# Designing a nanobody against a Pirellulaceae plasmid stabilization protein

How can a binder grip a mostly helical surface where exposed hydrophobic side chains lie among acidic ones, beside a loop of small residues with little to hold? This site on a Pirellulaceae plasmid stabilization system protein posed that problem for a nanobody, which had to cover the nonpolar patches without stranding nearby charges. All structures and binding effects described here were computed, and none was measured.

Target sequence: MSRYLLSHSANANLDEIAGDASNAVAILEALHNTFQVLANHPGVGTLREDLLPGIRVFSPPRPANNYVIFFYPISGGIEVAAVIHGSRDWISMFTDGFRPKKS

Starting nanobody: QVQLVESGGGLVQAGGSLRLSCAASGYTSGILIMGWFRQAPGKEREGVAAMKISDGTTLYADSVKGRFTISRDKGKNTVYLQMDSLKPEDTATYYCAAVVRTSSGQLEFHWGQGTQVTVSS

The two are predicted to dock like this:
């Protein structure tokens, strides 16, 4: 079974989500289920070499649909690099030296 | 494993109050969030209130702000939902839910069996 790993940055993103909405449990559950799908099928994410070498992005389903998942395929699954609200300027985050911890 | 047990549901007249309880047992040191959801017949389950366990941050659906209060028992993993000024549209099955970080760093999700709240006009 393929697995997902959460980078330090991704863990911080999930912690922020936990404080953002009354339905946070449902949002986090949708994200978790999506991470498992991506771990089994890493190629379904969109490659975004313009952001970082090898990084892929994916939009999860409701109720997590306002977030964008950033991840890398790895041996045995994926590493989740970040989970960012789609309204935020996440491009500037990558240019400011953001670097997800590889596991 | 975490187990969640709800209590406190019942029948109440509009304008009345109820207090729901959700007691968590088992591996409770990993609980990150506890919250309340509700589902009326024919409707999707909706989030009502949540508490981030580490710092006590509380969040509410707009439909219940000012009427419902989530709180916790210090030193225990029990959360409460105080429901005041109840309306017939609050009639639903109320579910407690939790997000748990396991010792391996994975997330787990737990849902209670639900407790019925019926508000008569």
């Amino acid at each position: 079974m393929s697995r997902y790993l959460l980078s330090h940055s991704a863990n911080a993103n999930l912690d922020e989500i936990a404080g953002d909405a009354s339905n946070a449990v449902a949002i986090l559950e949708a994200l978790h289920n999506t991470f498992q799908v991506l771990a089994n099928h890493p190629g379904v994410g969109t490659l975004r070499e313009d952001l970082l070498p090898g990084i892929r992005v994916f939009s999860p389903p409701r109720p997590a649909n306002n977030y964008v998942i950033f991840f890398y395929p790895i041996s045995g699954g994926i590493e989740v690099a970040a989970v960012i609200h789609g309204s935020r300027d996440w491009i500037s985050m990558f240019t400011d030296g953001f670097r997800p911890k590889k596991s | 494993q975490v187990q969640l047990v709800e209590s406190g549901g019942g029948l109440v007249q509009a304008g009345g109050s109820l207090r729901l309880s959700c007691a968590a047992s088992g591996y409770t040191s990993g609980i990150l969030i506890m919250g309340w959801f509700r589902q009326a017949p024919g409707k999707e389950r909706e989030g009502v209130a949540a508490m981030k366990i580490s710092d006590g941050t509380t969040l509410y659906a707009d439909s219940v702000k000012g009427r419902f209060t989530i709180s916790r028992d210090k030193g225990k993993n029990t959360v409460y939902l105080q429901m005041d000024s109840l309306k017939p549209e609050d009639t639903a099955t109320y579910y407690c839910a939790a997000v748990v970080r396991t010792s391996s760093g994975q997330l787990e999700f737990h849902w209670g069996q639900g407790t019925q709240v019926t508000v008569s006009s």

Residues are numbered sequentially along each chain, without an antibody numbering scheme. In the starting model, the binder's I33, F37, A97, V99 and W111 surrounded the target's V25. CDR2 lay along target residues D15 to S22, while CDR3 reached the target's N11, L28, E29 and H32. Each mutant was built on, and compared with, the best design so far.

## F109W

Substituting W for the binder's F109 greatly reduced predicted binding. In CDR3, F109 had rested against the target's L28, E29 and H32, whereas the mutant could not be placed reliably on the target. The larger indole may not have fitted against this helix.

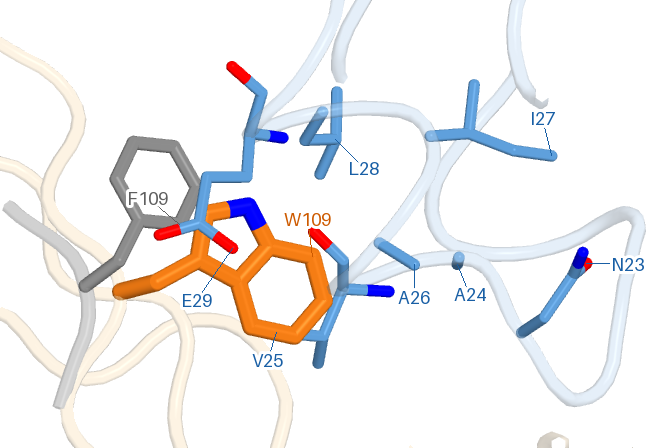
F109W, overlaid on the earlier pose near target V25, L28 and E29, with the old side chain gray, the new one orange and target residues blue. In every panel, a dashed line is a polar contact in that particular model; the text counts only contacts that most of the models share.

## V99I

The CDR3 mutant V99I came out far behind in the prediction. The binder's V99 had covered the target's V25 and L28, and isoleucine yielded no dependable complex. It adds only one carbon, which suggested a hydrophobic contact with little spare room.

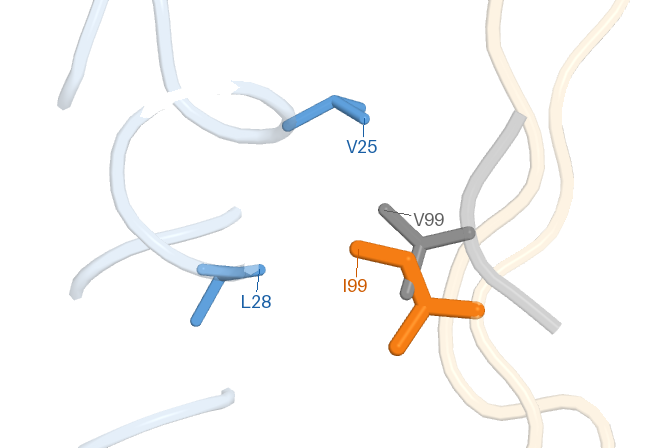
V99I beside target V25 and L28.

## F109L

With F109L, predicted binding was weaker. Leucine still met the target's E29 and H32 but no longer reached L28. Elsewhere, the binder's L32, I33 and L107 picked up contacts with the target's A18, A24 and L14, respectively, apparently without making up for the missing ring.

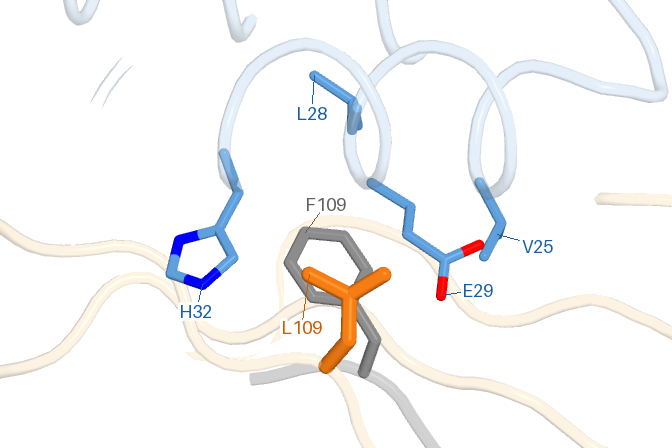
F109L with target L28, E29 and H32.

## L59Y

L59Y, in CDR2, was expected to be a much weaker binder. The binder's L59 had lain along the target's loop from G19 to S22. Tyrosine hydrogen-bonded to the G19 backbone but lost S22, and the salt bridge to the target's D15 passed from the binder's K52 to R101. A rigid ring may have suited this shallow surface poorly, despite the added hydrogen bond.

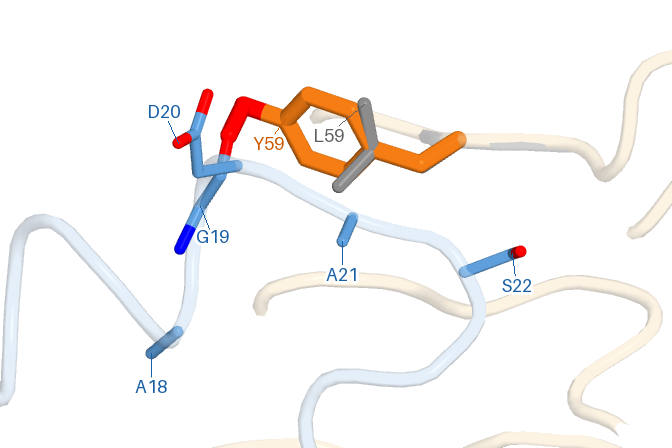
L59Y along target G19, D20, A21 and S22.

## V99L

The V99L substitution made the nanobody far less likely to bind, by the model. No trustworthy pose emerged to replace valine's fit against the target's V25 and L28. As with isoleucine, keeping the position hydrophobic was not enough, so shape probably mattered.

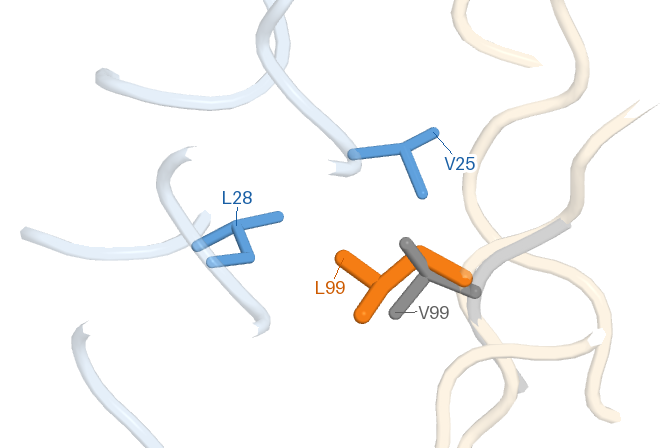
V99L, overlaid on the earlier pose near target V25 and L28.

## F109K

Predicted binding fell sharply with F109K. Lysine might in principle have paired with the target's E29, but the model found no convincing arrangement. Placing a charge where phenylalanine had covered the target's L28 and H32 may have been too costly.

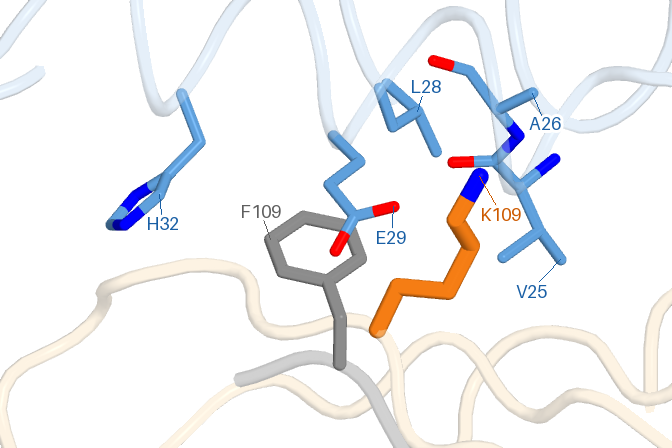
F109K, overlaid on the earlier pose near target L28, E29 and H32.

## L59W

L59W also finished far behind in the prediction. Leucine's contacts with the target's G19 to S22 gave way to an uncertain placement of the binder, adding to the suspicion that this loop left little room for aromatic bulk.

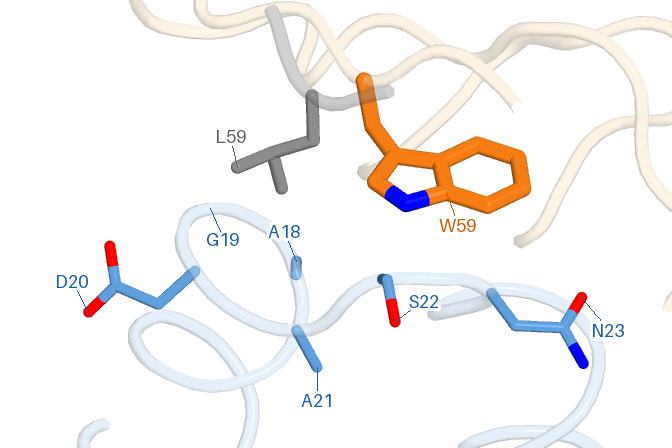
L59W near target G19, D20, A21 and S22.

## K52R and A98G

Together, K52R in CDR2 and A98G in CDR3 improved predicted binding, and this mutant became the best design so far. Like lysine, R52 hydrogen-bonded to the backbone of the target's D15. It gave up the salt bridge to that residue but lay against the target's A18 and G19, a surface that could suit arginine's flat guanidinium group.

The binder's A98 had only grazed the target's V25, and glycine made no consistent contact, while the binder's I33 gained the target's A24. Neither substitution could be credited alone, but the salt bridge was evidently dispensable.

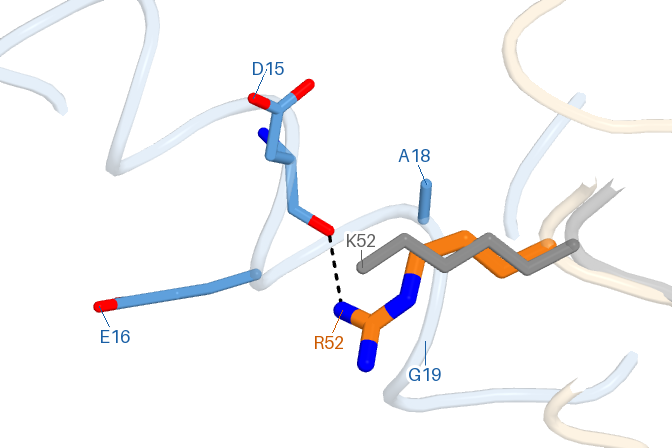
K52R with target D15, A18 and G19.

## Q106E

Q106E left predicted binding essentially unchanged and was not kept. This CDR3 position stayed against the target's Y4, but exchanged a hydrogen bond to the Y4 backbone for a salt bridge with the target's R3. The polar interactions may have been of similar value.

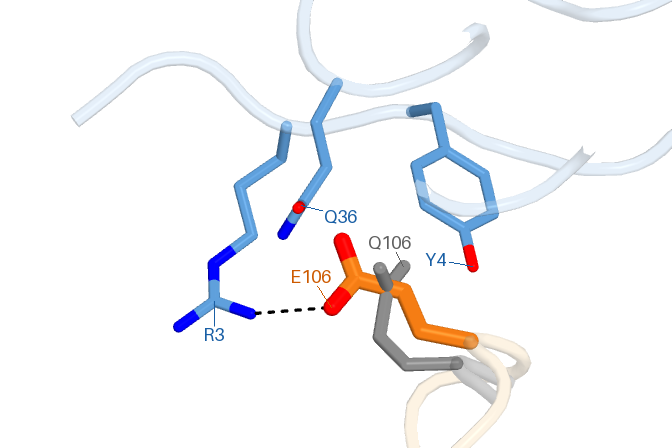
Q106E beside target R3 and Y4.

## L59F and L107Y

Combining L59F with L107Y in CDR3 gave much weaker predicted binding. F59 touched the target's G19, D20 and A21, just as leucine did in the best design so far. Y107 reached the target's L14 and hydrogen-bonded to D15, but lost the backbone hydrogen bond to Y4. The binder's I33 and R52 also let go of the target's A24 and A18, respectively. The result resembled those of the other aromatics at binder position 59, though either substitution could have caused it.

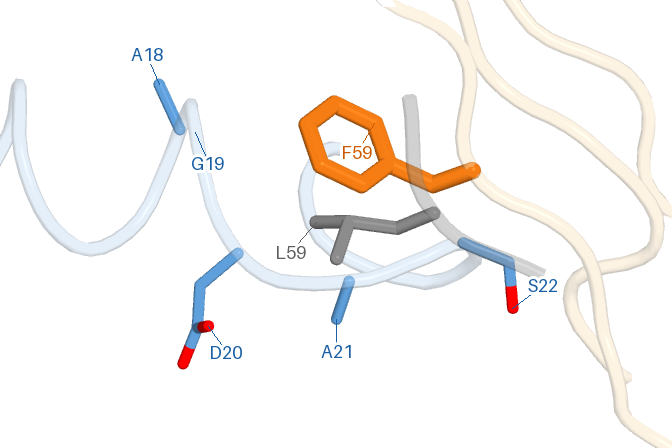
L59F along target G19, D20 and A21.

## L107D

By the model, L107D was far less likely to bind. The binder's L107 had made a backbone hydrogen bond to the target's Y4, and with aspartate no reliable complex formed. A carboxylate was plausibly a poor neighbor for the target's hydrophobic L14 and L28.

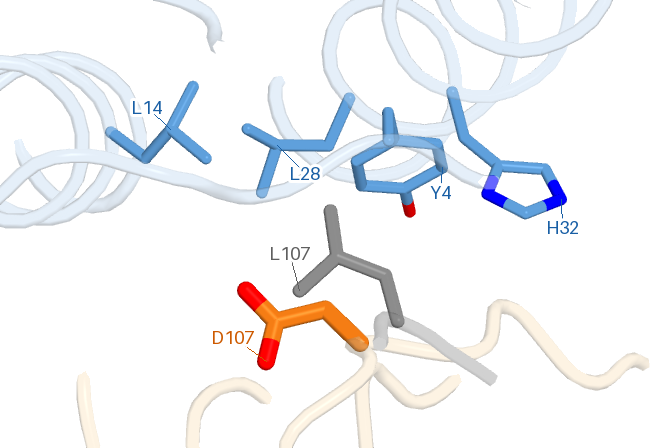
L107D, overlaid on the earlier pose near target Y4, L14, L28 and H32.

## I33V

The CDR1 substitution I33V came out ahead in the prediction and was carried forward. Valine kept isoleucine's contacts with the target's A18 and V25 and dropped A24. The contacts alone did not explain the gain, although a shorter side chain may have settled more comfortably between the target's helices.

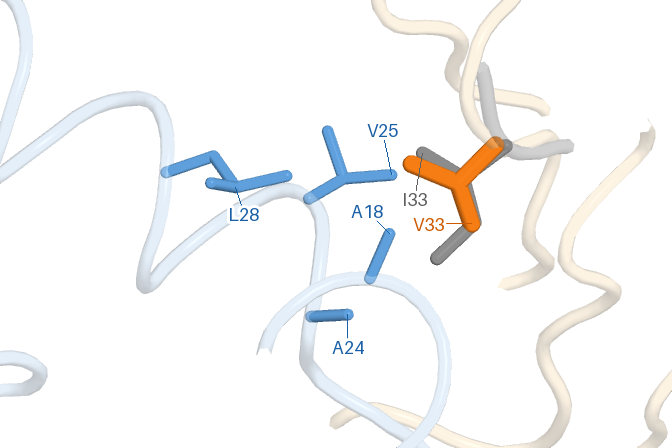
I33V with target A18, A24 and V25.

## A97S

Predicted binding was about the same with A97S, which was set aside. Both alanine and serine at this CDR3 position touched the target's V25. The added hydroxyl seemed small enough to be tolerated but showed no new interaction with the target.

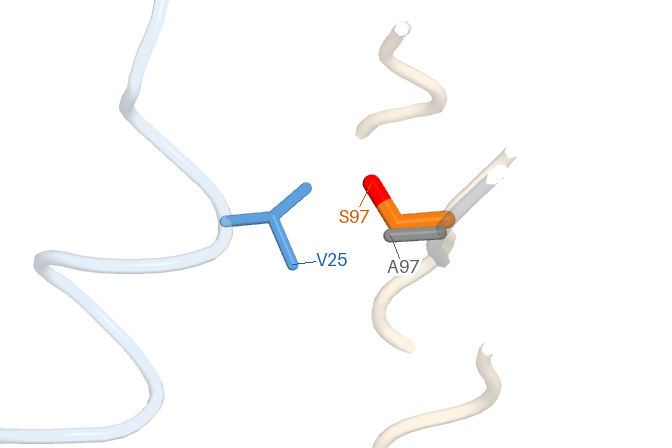
A97S beside target V25.

## Q106E and F109P

The mutant carrying Q106E and F109P was expected to be a stronger binder, and it became the best design so far. E106 kept glutamine's contact with the target's Y4, including the hydrogen bond to its backbone. P109 retained the target's E29 and H32 but released L28. The binder's L107 now covered the target's L14 and L28 and made a backbone hydrogen bond to H32.

Proline may have shaped CDR3 so that L107 could take over the hydrophobic patch, which F109L had achieved only in part. Q106E had been neutral in an earlier design, pointing toward proline as the cause, but F109P was never tested alone.

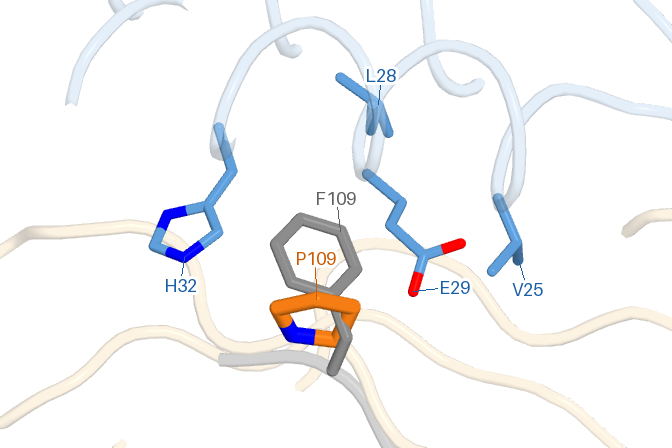
F109P with target L28, E29 and H32.

## V99M and L107N

V99M with L107N produced no clear change in predicted binding, so neither was adopted. M99 kept the target's V25 and L28 and extended to E29. N107 held the backbone hydrogen bond to the target's H32 but lost the one to Y4, along with leucine's hydrophobic contacts. Hydrogen bonds from the binder's R101 to the target's N11, and from E106 to the Y4 backbone, also disappeared.

The contacts did not explain why so many losses cost so little. Flexible, unbranched methionine may have fitted where isoleucine and leucine had not, although the surrounding design had changed too.

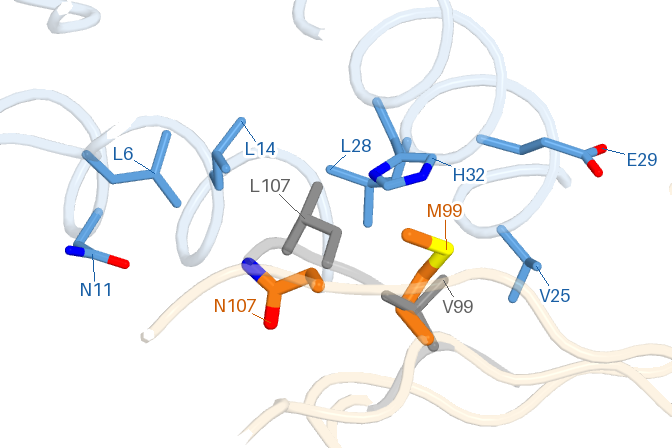
L107N and V99M with target L14, V25, L28, E29 and H32.

## G105F

G105F came out level in the prediction and was not retained. Glycine at this CDR3 position had only brushed the target's L6, and phenylalanine merely skimmed Y4 and L6, while the binder's E106 lost its hydrogen bond to the Y4 backbone. The ring apparently found no pocket to fill.

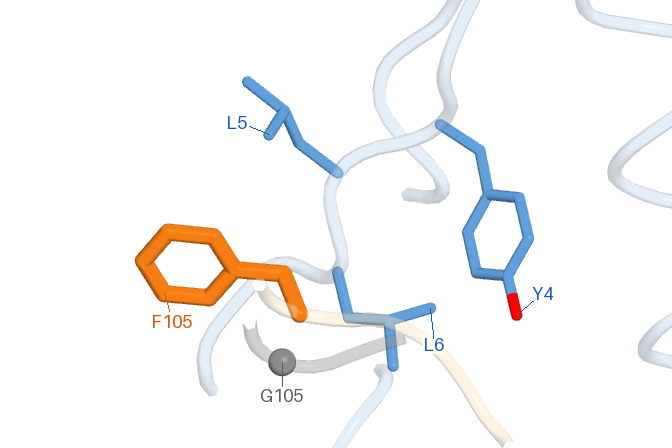
G105F near target Y4 and L6.

## R52Y and L107F

Predicted binding was reduced when R52Y was paired with L107F. Y52 still lay on the target's A18 and G19 but lacked the hydrogen bond to the D15 backbone. F107 kept its backbone hydrogen bonds to the target's Y4 and H32, yet packed against L6 and L14 instead of L14, L28 and H32. The binder's G47 and E106 lost hydrogen bonds to the target's S22 and Y4, respectively. Either ring could have disturbed the fit.

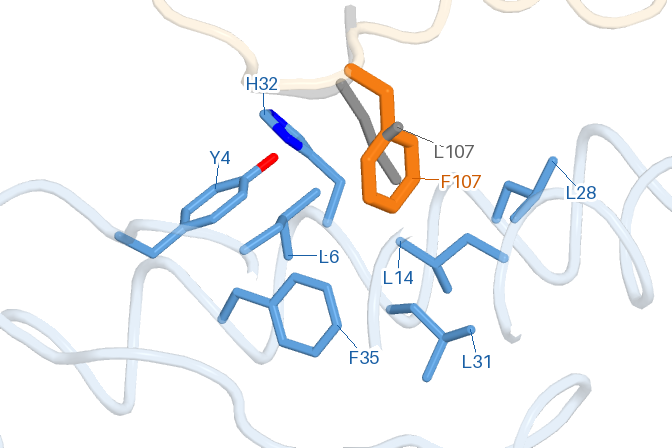
L107F with target Y4, L6, L14, L28 and H32.

## M34I and T57S

With M34I in CDR1 and T57S in CDR2, predicted binding was practically unchanged, and the pair was dropped. Before and after, these positions only skirted the target's V25 and G19, respectively. The binder's L59 lost contact with G19 at no evident cost. Both positions seemed peripheral.

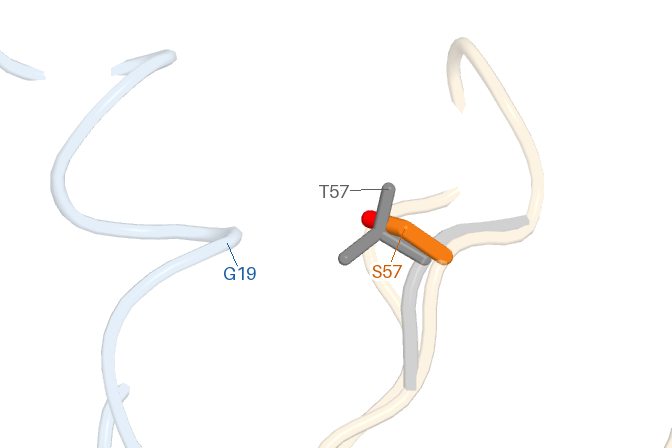
T57S near target G19.

## G98A and P109F

Restoring two starting residues, through G98A and P109F, put the mutant behind in the prediction. Binder position 98 remained marginal to the target's V25. F109 regained the target's L28 and the binder's W111 regained V25, but L107 withdrew from the target's L14 and L28, and E106 lost its hydrogen bond to the Y4 backbone. This fitted the idea that F109 and L107 competed for the same patch, though the two reversions were not separated.

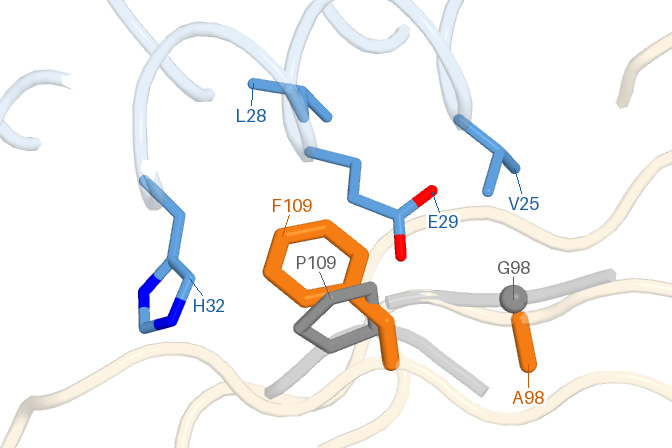
P109F and G98A with target V25, L28, E29 and H32.

## The final design

The best design overall carried I33V, K52R, A98G, Q106E and F109P. Its predicted binding was much stronger than that of the starting nanobody, and its interface was modelled with confidence.

Final nanobody: QVQLVESGGGLVQAGGSLRLSCAASGYTSGILVMGWFRQAPGKEREGVAAMRISDGTTLYADSVKGRFTISRDKGKNTVYLQMDSLKPEDTATYYCAGVVRTSSGELEPHWGQGTQVTVSS

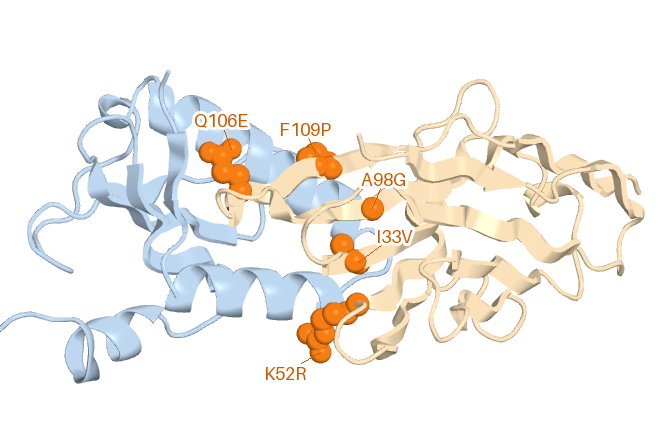
The final complex, with the target pale blue, the binder pale orange and side chains that differ from the start shown as orange spheres.

## What this target wants from a binder

The predictions favored a close hydrophobic fit around the target's V25 and L28, supplied by the binder's V33, F37, A97, V99 and L107. Compact side chains suited positions 33, 97 and 99. Isoleucine and leucine at 99 were strongly disfavored, while methionine was tolerated in a double mutant.

Along the target's D15 to S22, the models preferred arginine at binder position 52, introduced with glycine at 98, to donate a hydrogen bond to the target backbone and cover small residues. They favored leucine at 59, where every mutant bearing an aromatic ring fell far behind.

Across the target's Y4, L14, L28 and H32, the favored CDR3 combined E106, L107 and P109, joining backbone hydrogen bonds to leucine packing. The binder's R101 and W111 added hydrogen bonds to the target's N11 and E29. The predictions argued against tryptophan, lysine or leucine at binder position 109, against aspartate at 107 and, less conclusively, against aromatics at 107. Overall, they rewarded shape and backbone contacts more than added bulk or salt bridges.